The target was a STAS domain-containing protein from Dyella.

Target sequence: MAPSKTGEFRVTSEVPDTVSVTGALNFATAANALVAMRTAFAAHDRHTLDLSGVTLCDSAGLACLLAALSEADQGGLRIAVRHVPAGMQALAQVCGVESFLH

Starting minibinder: SKEEIARRPEEMLRLYDELLEVAESPDEEARRDFKRRAHAAGLGLGEALELLEEDPGLLTPAEIRENAAIVHKVWGRVLRELRA

Structure prediction before any mutation:
Amino acid sequence: MAPSKTGEFRVTSEVPDTVSVTGALNFATAANALVAMRTAFAAHDRHTLDLSGVTLCDSAGLACLLAALSEADQGGLRIAVRHVPAGMQALAQVCGVESFLH
Amino acid sequence: SKEEIARRPEEMLRLYDELLEVAESPDEEARRDFKRRAHAAGLGLGEALELLEEDPGLLTPAEIRENAAIVHKVWGRVLRELRA
């Protein structure tokens, strides 16, 4: 992990029906990542969120991820979440929100 | 227990409230104490603050406040849903 990567993330749509997040999903990136994920979920051809490329995560990242998923669900779009980082899954379990990360 | 589970999100909200307060504070001891408690929470907030101090150009002070406020608001919403 390089310091320059802690403030970087990328949202891509290279895999069919899938939005992929790579890089940091943390305090430095969470607000921008929320906007990017929100935009990606609004696209009707994407129903899977792949987090396998997330290398850094914290409570800010988890919060914004949950917000993006909740907003999509309120709009009628159920997003399947794949490859949740172990640290994020542990945090979600402690906070009682792991059911939001199906 | 449910009380123990609820205590972690409440601790997290208090930490974000304090972040908003200490972000503009000139008191080095208060900032150092906050970082210790954020690290003890084990959720990456202390590490994020250390990075922002090491690279002050990563986010402006206004962006730091905005991000903290957004995250605090989002967690508040999540906690309400947990309690519903």

Nothing was measured in the lab; all structures and effects on binding were computed by a model.

## Step 1: A48->D/W75->Q

Binder A48, in helix 3, rested on target F27, and W75, in helix 4, lay against target L62, A63 and C95. Replacing both was predicted to destabilize the complex severely, so the starting design remained the current lead. No reliable binding arrangement emerged. Polar groups probably suited these nonpolar surfaces poorly, though neither replacement could be blamed alone.

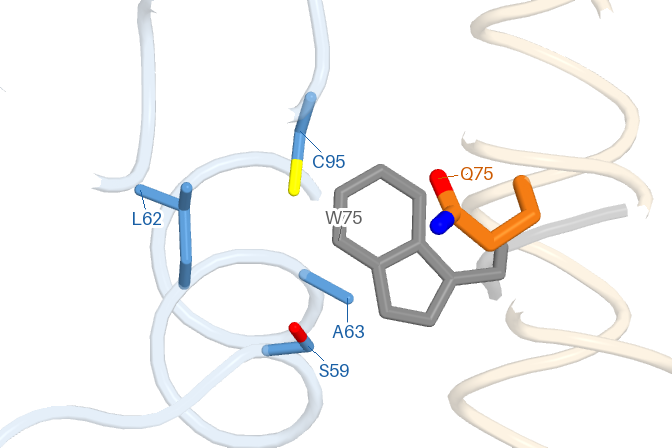
W75->Q, with the old side chain gray, the new one orange, and target S59, L62, A63 and C95 blue. The close-ups each come from a single predicted structure, whose polar contacts are dashed; the text follows the consensus of the predictions, so the two can differ.

## Step 2: Y16->F

In binder helix 1, Y16 touched target F27 and hydrogen-bonded to target S59. Predicted affinity was essentially unchanged, and tyrosine stayed. Phenylalanine kept the F27 contact without the bond, suggesting that the hydroxyl was dispensable, although new contacts elsewhere with target A28 and A31 may have compensated.

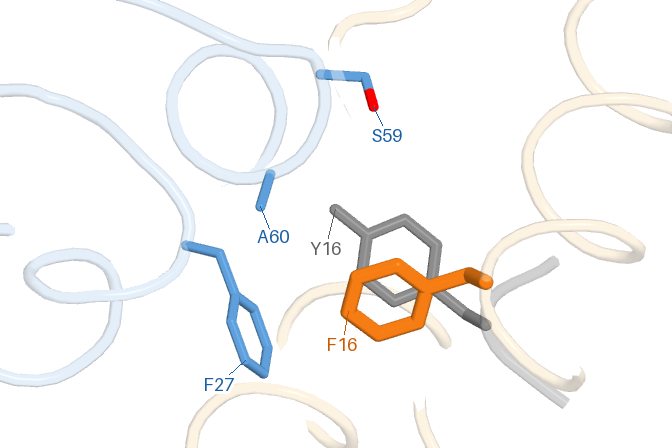
Y16->F with target F27, S59 and A60.

## Step 3: L58->F

Binder loop residue L58 leaned on target A28. The replacement was computed to be neutral and was not kept. The ring also reached target G7, but this extra contact apparently added little.

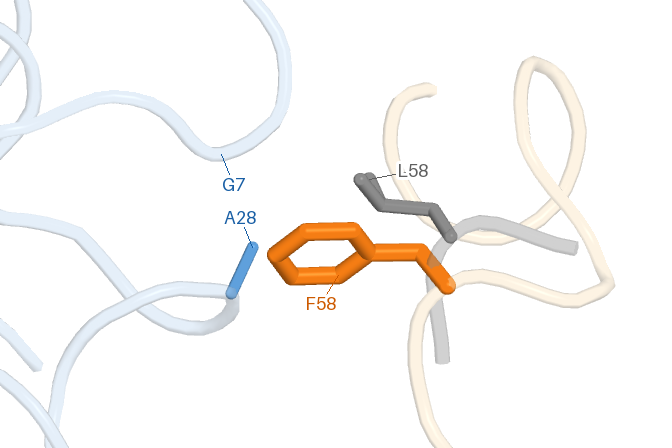
L58->F beside target G7 and A28.

## Step 4: A68->K

A68, in binder helix 4, sat against target F27. Lysine was expected to reduce affinity and was dropped. It found no stable partner on the target, and its long, charged side chain probably fitted badly beside the aromatic ring.

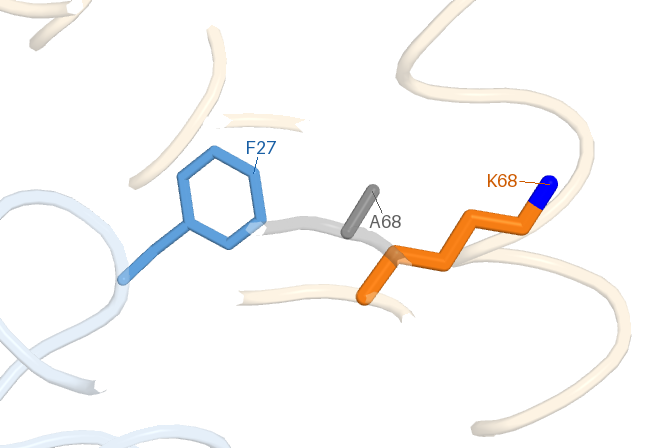
A68->K near target F27.

## Step 5: I5->T/N67->V

Binder I5, in helix 1, grazed target C95 and G96, while N67, in helix 4, touched target F27 and hydrogen-bonded to its backbone. Predicted affinity increased, and this variant became the current lead. T5 remained peripheral, V67 kept the F27 contact without the bond, and binder I70 and V74 gained contacts with target C64 and L66, respectively. Better nonpolar packing along helix 4 may have helped, but neither replacement was tested alone.

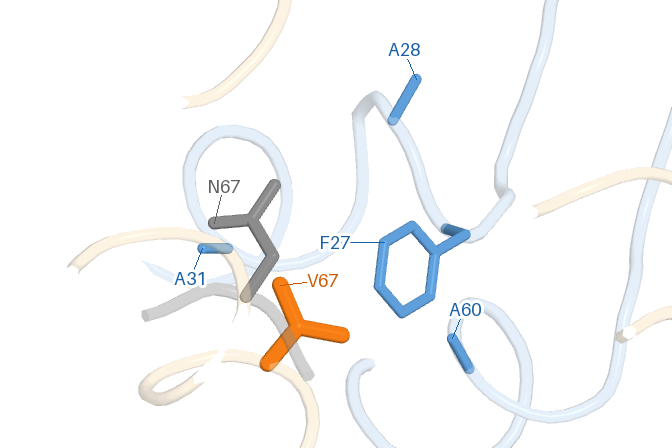
N67->V with target F27, A28, A31 and A60.

## Step 6: L59->P

From a binder loop, L59 contacted target F27. Proline was computed to be highly unfavorable and was discarded. It touched both F27 and A28 on the target, so the contacts did not explain the drop. Its rigid ring may have strained the loop.

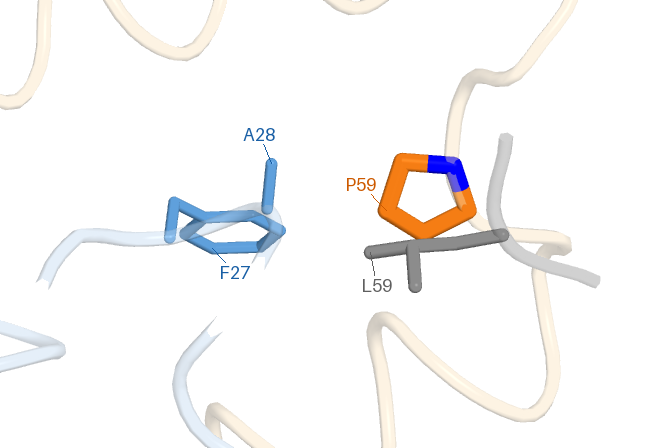
L59->P beside target F27 and A28.

## Step 7: E66->K/R77->M

E66 and R77, both in binder helix 4, only brushed target A31 and S70, respectively. The variant was inferior by the score, leaving the current lead in place. K66 settled against A31, while M77 stayed marginal. These contacts offered no explanation, though altered charge along the helix might have mattered.

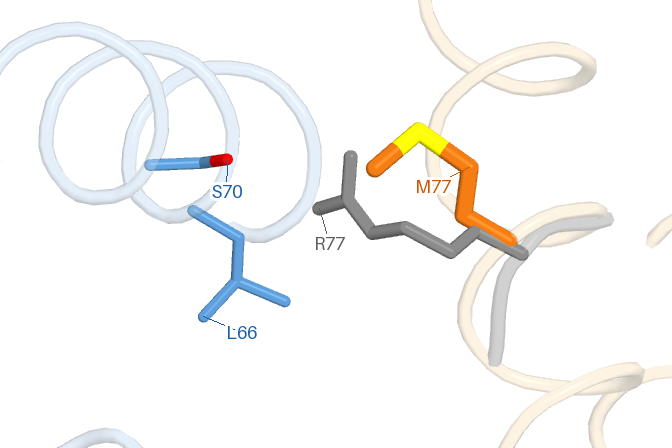
R77->M near target L66 and S70.

## Step 8: G44->H/W75->V

Binder loop residue G44 lightly touched target D58, and W75 spanned target L62, A63, L66, C95 and V97. The pair was expected to reduce affinity sharply and was rejected. The binder could no longer be placed with confidence. Valine may have underfilled the hydrophobic patch, histidine may have crowded the loop, or both.

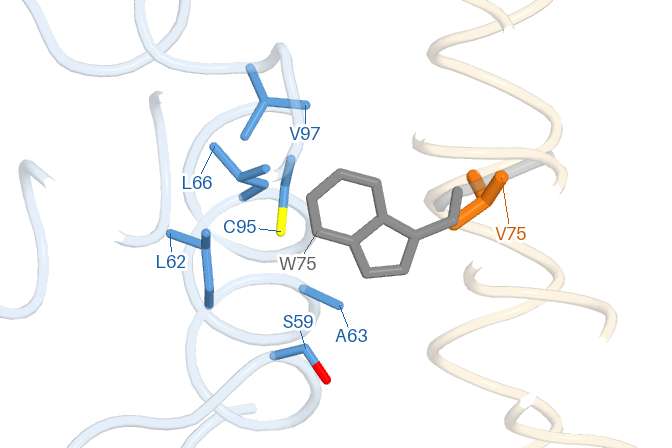
W75->V with target S59, L62, A63, L66, C95 and V97.

## Step 9: P9->I

P9, in binder helix 1, lay against target C95. Isoleucine was predicted to stabilize the complex greatly and joined the current lead. I9 itself only skimmed C95, but binder T5 now contacted that residue, R8 hydrogen-bonded to the target V94 backbone, and Y16 met target A60. Proline cannot donate a backbone hydrogen bond, so removing it plausibly improved the helix and seated its neighbors better.

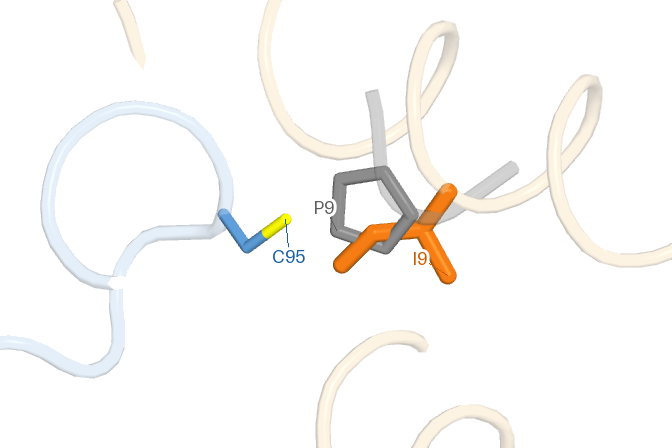
P9->I beside target C95.

## Step 10: L59->Y/I64->W

Binder L59 touched target F27 and A28, and I64, in helix 4, also met F27. Predicted affinity decreased steeply, and neither replacement was kept. Both new rings contacted F27, and Y59 hydrogen-bonded to the target backbone at F27 and A30, but binder R8 lost its bond to target V94. Together, the larger side chains probably overfilled the space around F27.

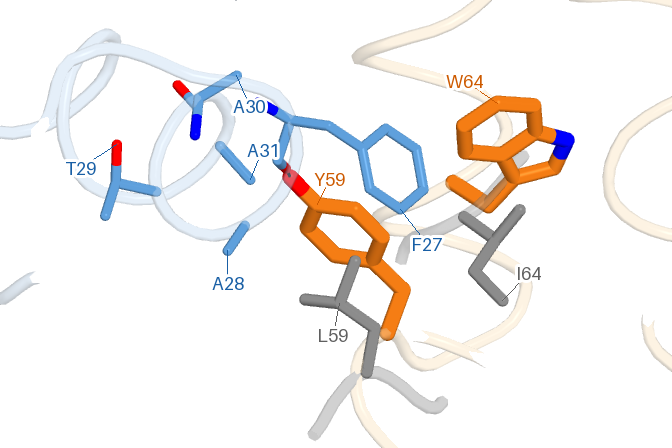
L59->Y/I64->W with target F27 through A31.

## Step 11: V67->L

Binder V67 had rested on target F27 since step 5. Leucine was far inferior by the score, so valine stayed. L67 also reached target A60, but binder Y16 lost its hydrogen bonds to target S59 and A60, as did R8 to target V94. The longer side chain may have shifted how helix 1 met the target.

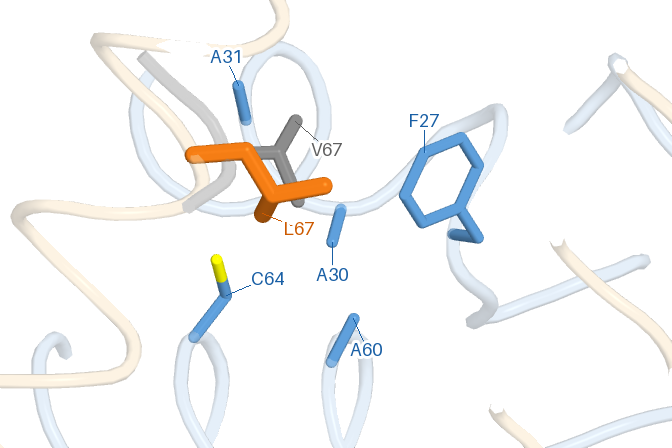
V67->L among target F27, A30, A31, A60 and C64.

## Step 12: L43->V

Binder loop residue L43 hydrogen-bonded through its backbone to target S59. Valine was expected to leave affinity about the same and was not adopted. The bonds persisted, which suggested that the main chain mattered more here than side-chain shape.

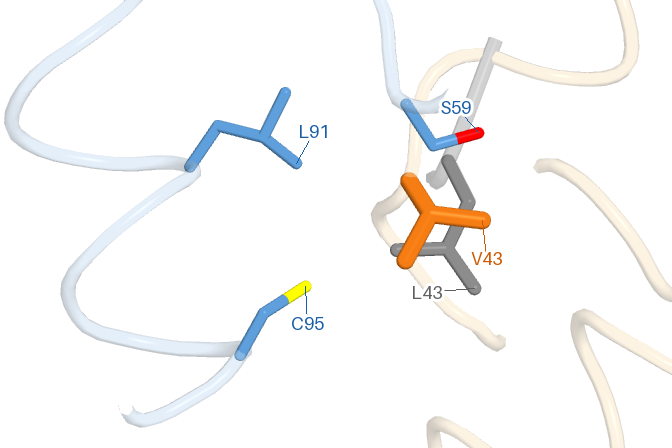
L43->V near target S59, L91 and C95.

## Step 13: W75->L

Binder W75 covered target L62, A63, C95 and V97 and hydrogen-bonded to the target S59 backbone. Leucine was predicted to destabilize the complex and was set aside. It retained only a faint contact with C95. Hydrophobicity alone apparently could not substitute for the indole's breadth and hydrogen-bond donor.

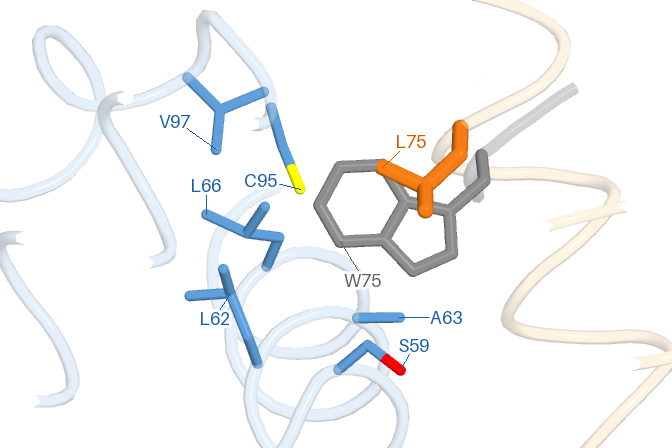
W75->L with target S59, L62, A63, L66, C95 and V97.

## Step 14: Y16->R/A48->R

Binder Y16 and A48 both bordered target F27, with Y16 also hydrogen-bonding to target S59 and A60. The double replacement was computed to be strongly unfavorable, and the current lead stood. No dependable complex was modelled. Burying long, charged side chains around F27 was the likely problem, though their separate effects were unknown.

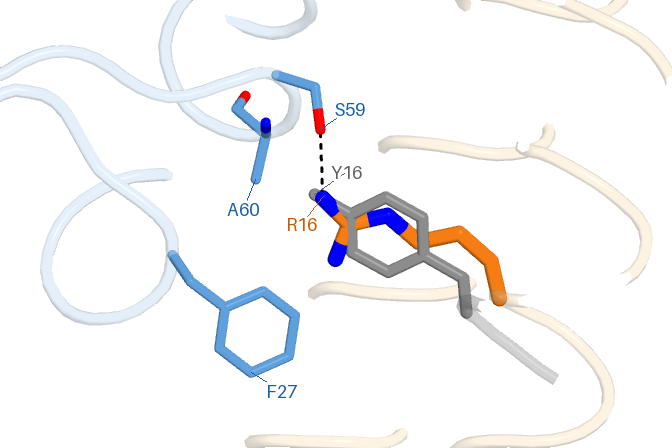
Y16->R with target F27, S59 and A60.

## Step 15: V71->A

V71, in binder helix 4, pressed on target A60. Alanine was expected to enhance affinity and entered the current lead. It only grazed target A63, so added contact did not explain the gain. A smaller side chain may have relieved crowding between the helix and the target.

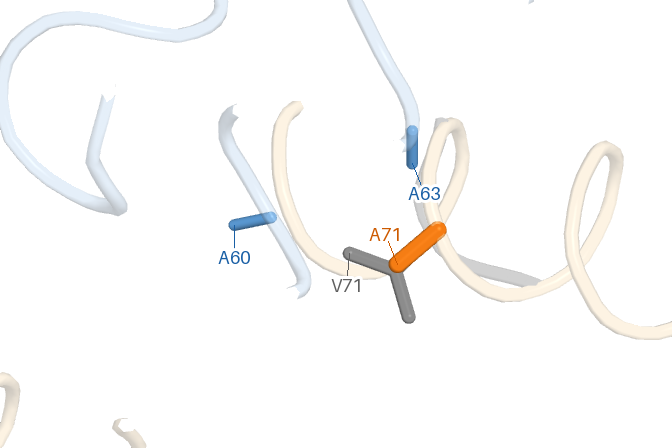
V71->A beside target A60 and A63.

## Step 16: R8->L

In binder helix 1, R8 lay along target V94 and hydrogen-bonded to its backbone. The variant was comparable by the score, and arginine was retained. Leucine preserved the packing without the bond, suggesting that nonpolar contact was enough here.

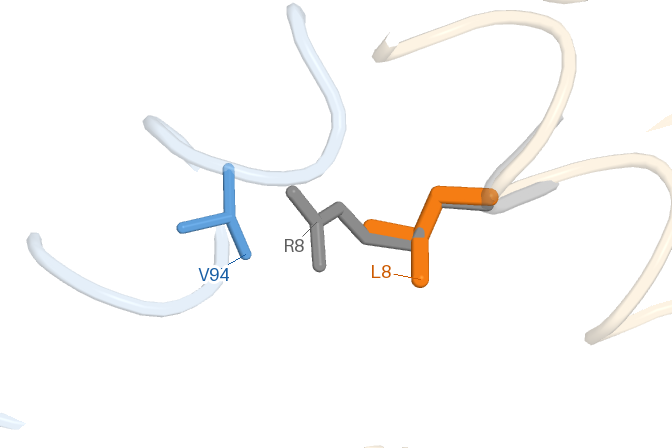
R8->L next to target V94.

## Step 17: L58->V

Binder L58 still leaned on target A28. Predicted affinity hardly moved, and leucine stayed. Valine scarcely reached A28; together with step 3, this suggested a tolerant position at the edge of the interface.

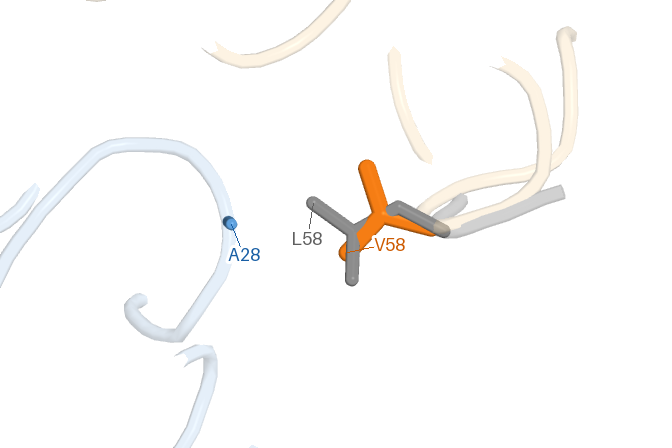
L58->V near target A28.

## What the predictions favored

The best design carried I5->T/P9->I/N67->V/V71->A and was far superior to the start by the score, with a confidently predicted interface.

Final sequence: SKEETARRIEEMLRLYDELLEVAESPDEEARRDFKRRAHAAGLGLGEALELLEEDPGLLTPAEIREVAAIAHKVWGRVLRELRA

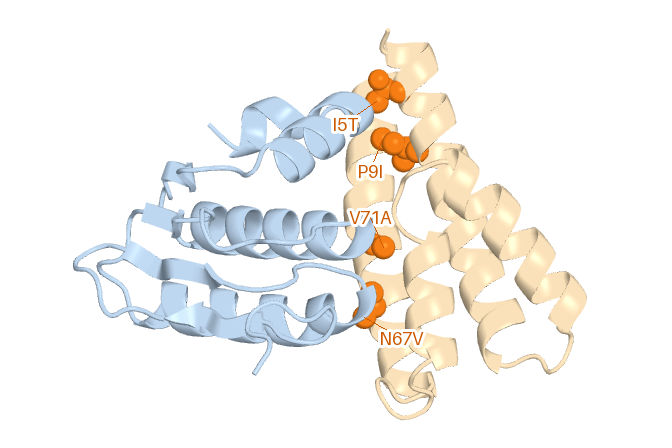
The final complex, with the target pale blue, the binder pale orange and side chains that differ from the start as orange spheres.

The predictions favored a close-fitting nonpolar pocket around target F27, formed by binder Y16, L19, L45, A48, L59, I64 and V67. Tyrosine and phenylalanine both served at binder position 16, whereas 67 preferred valine to leucine. A second anchor was binder W75, whose broad ring covered target L62, A63, C95 and V97. Target S59 was held by hydrogen bonds from binder Y16, W75 and the L43 backbone.

Elsewhere in the binder, the predictions preferred isoleucine to proline at 9 and a small side chain at 71, and tolerated the nonpolar replacements tried at 8, 43 and 58. They disfavored lysine at 68, proline at 59 and a smaller residue at 75. Paired replacements also argued, less directly, against charge at 16 and 48 and bulky rings at 59 and 64, all beside target F27.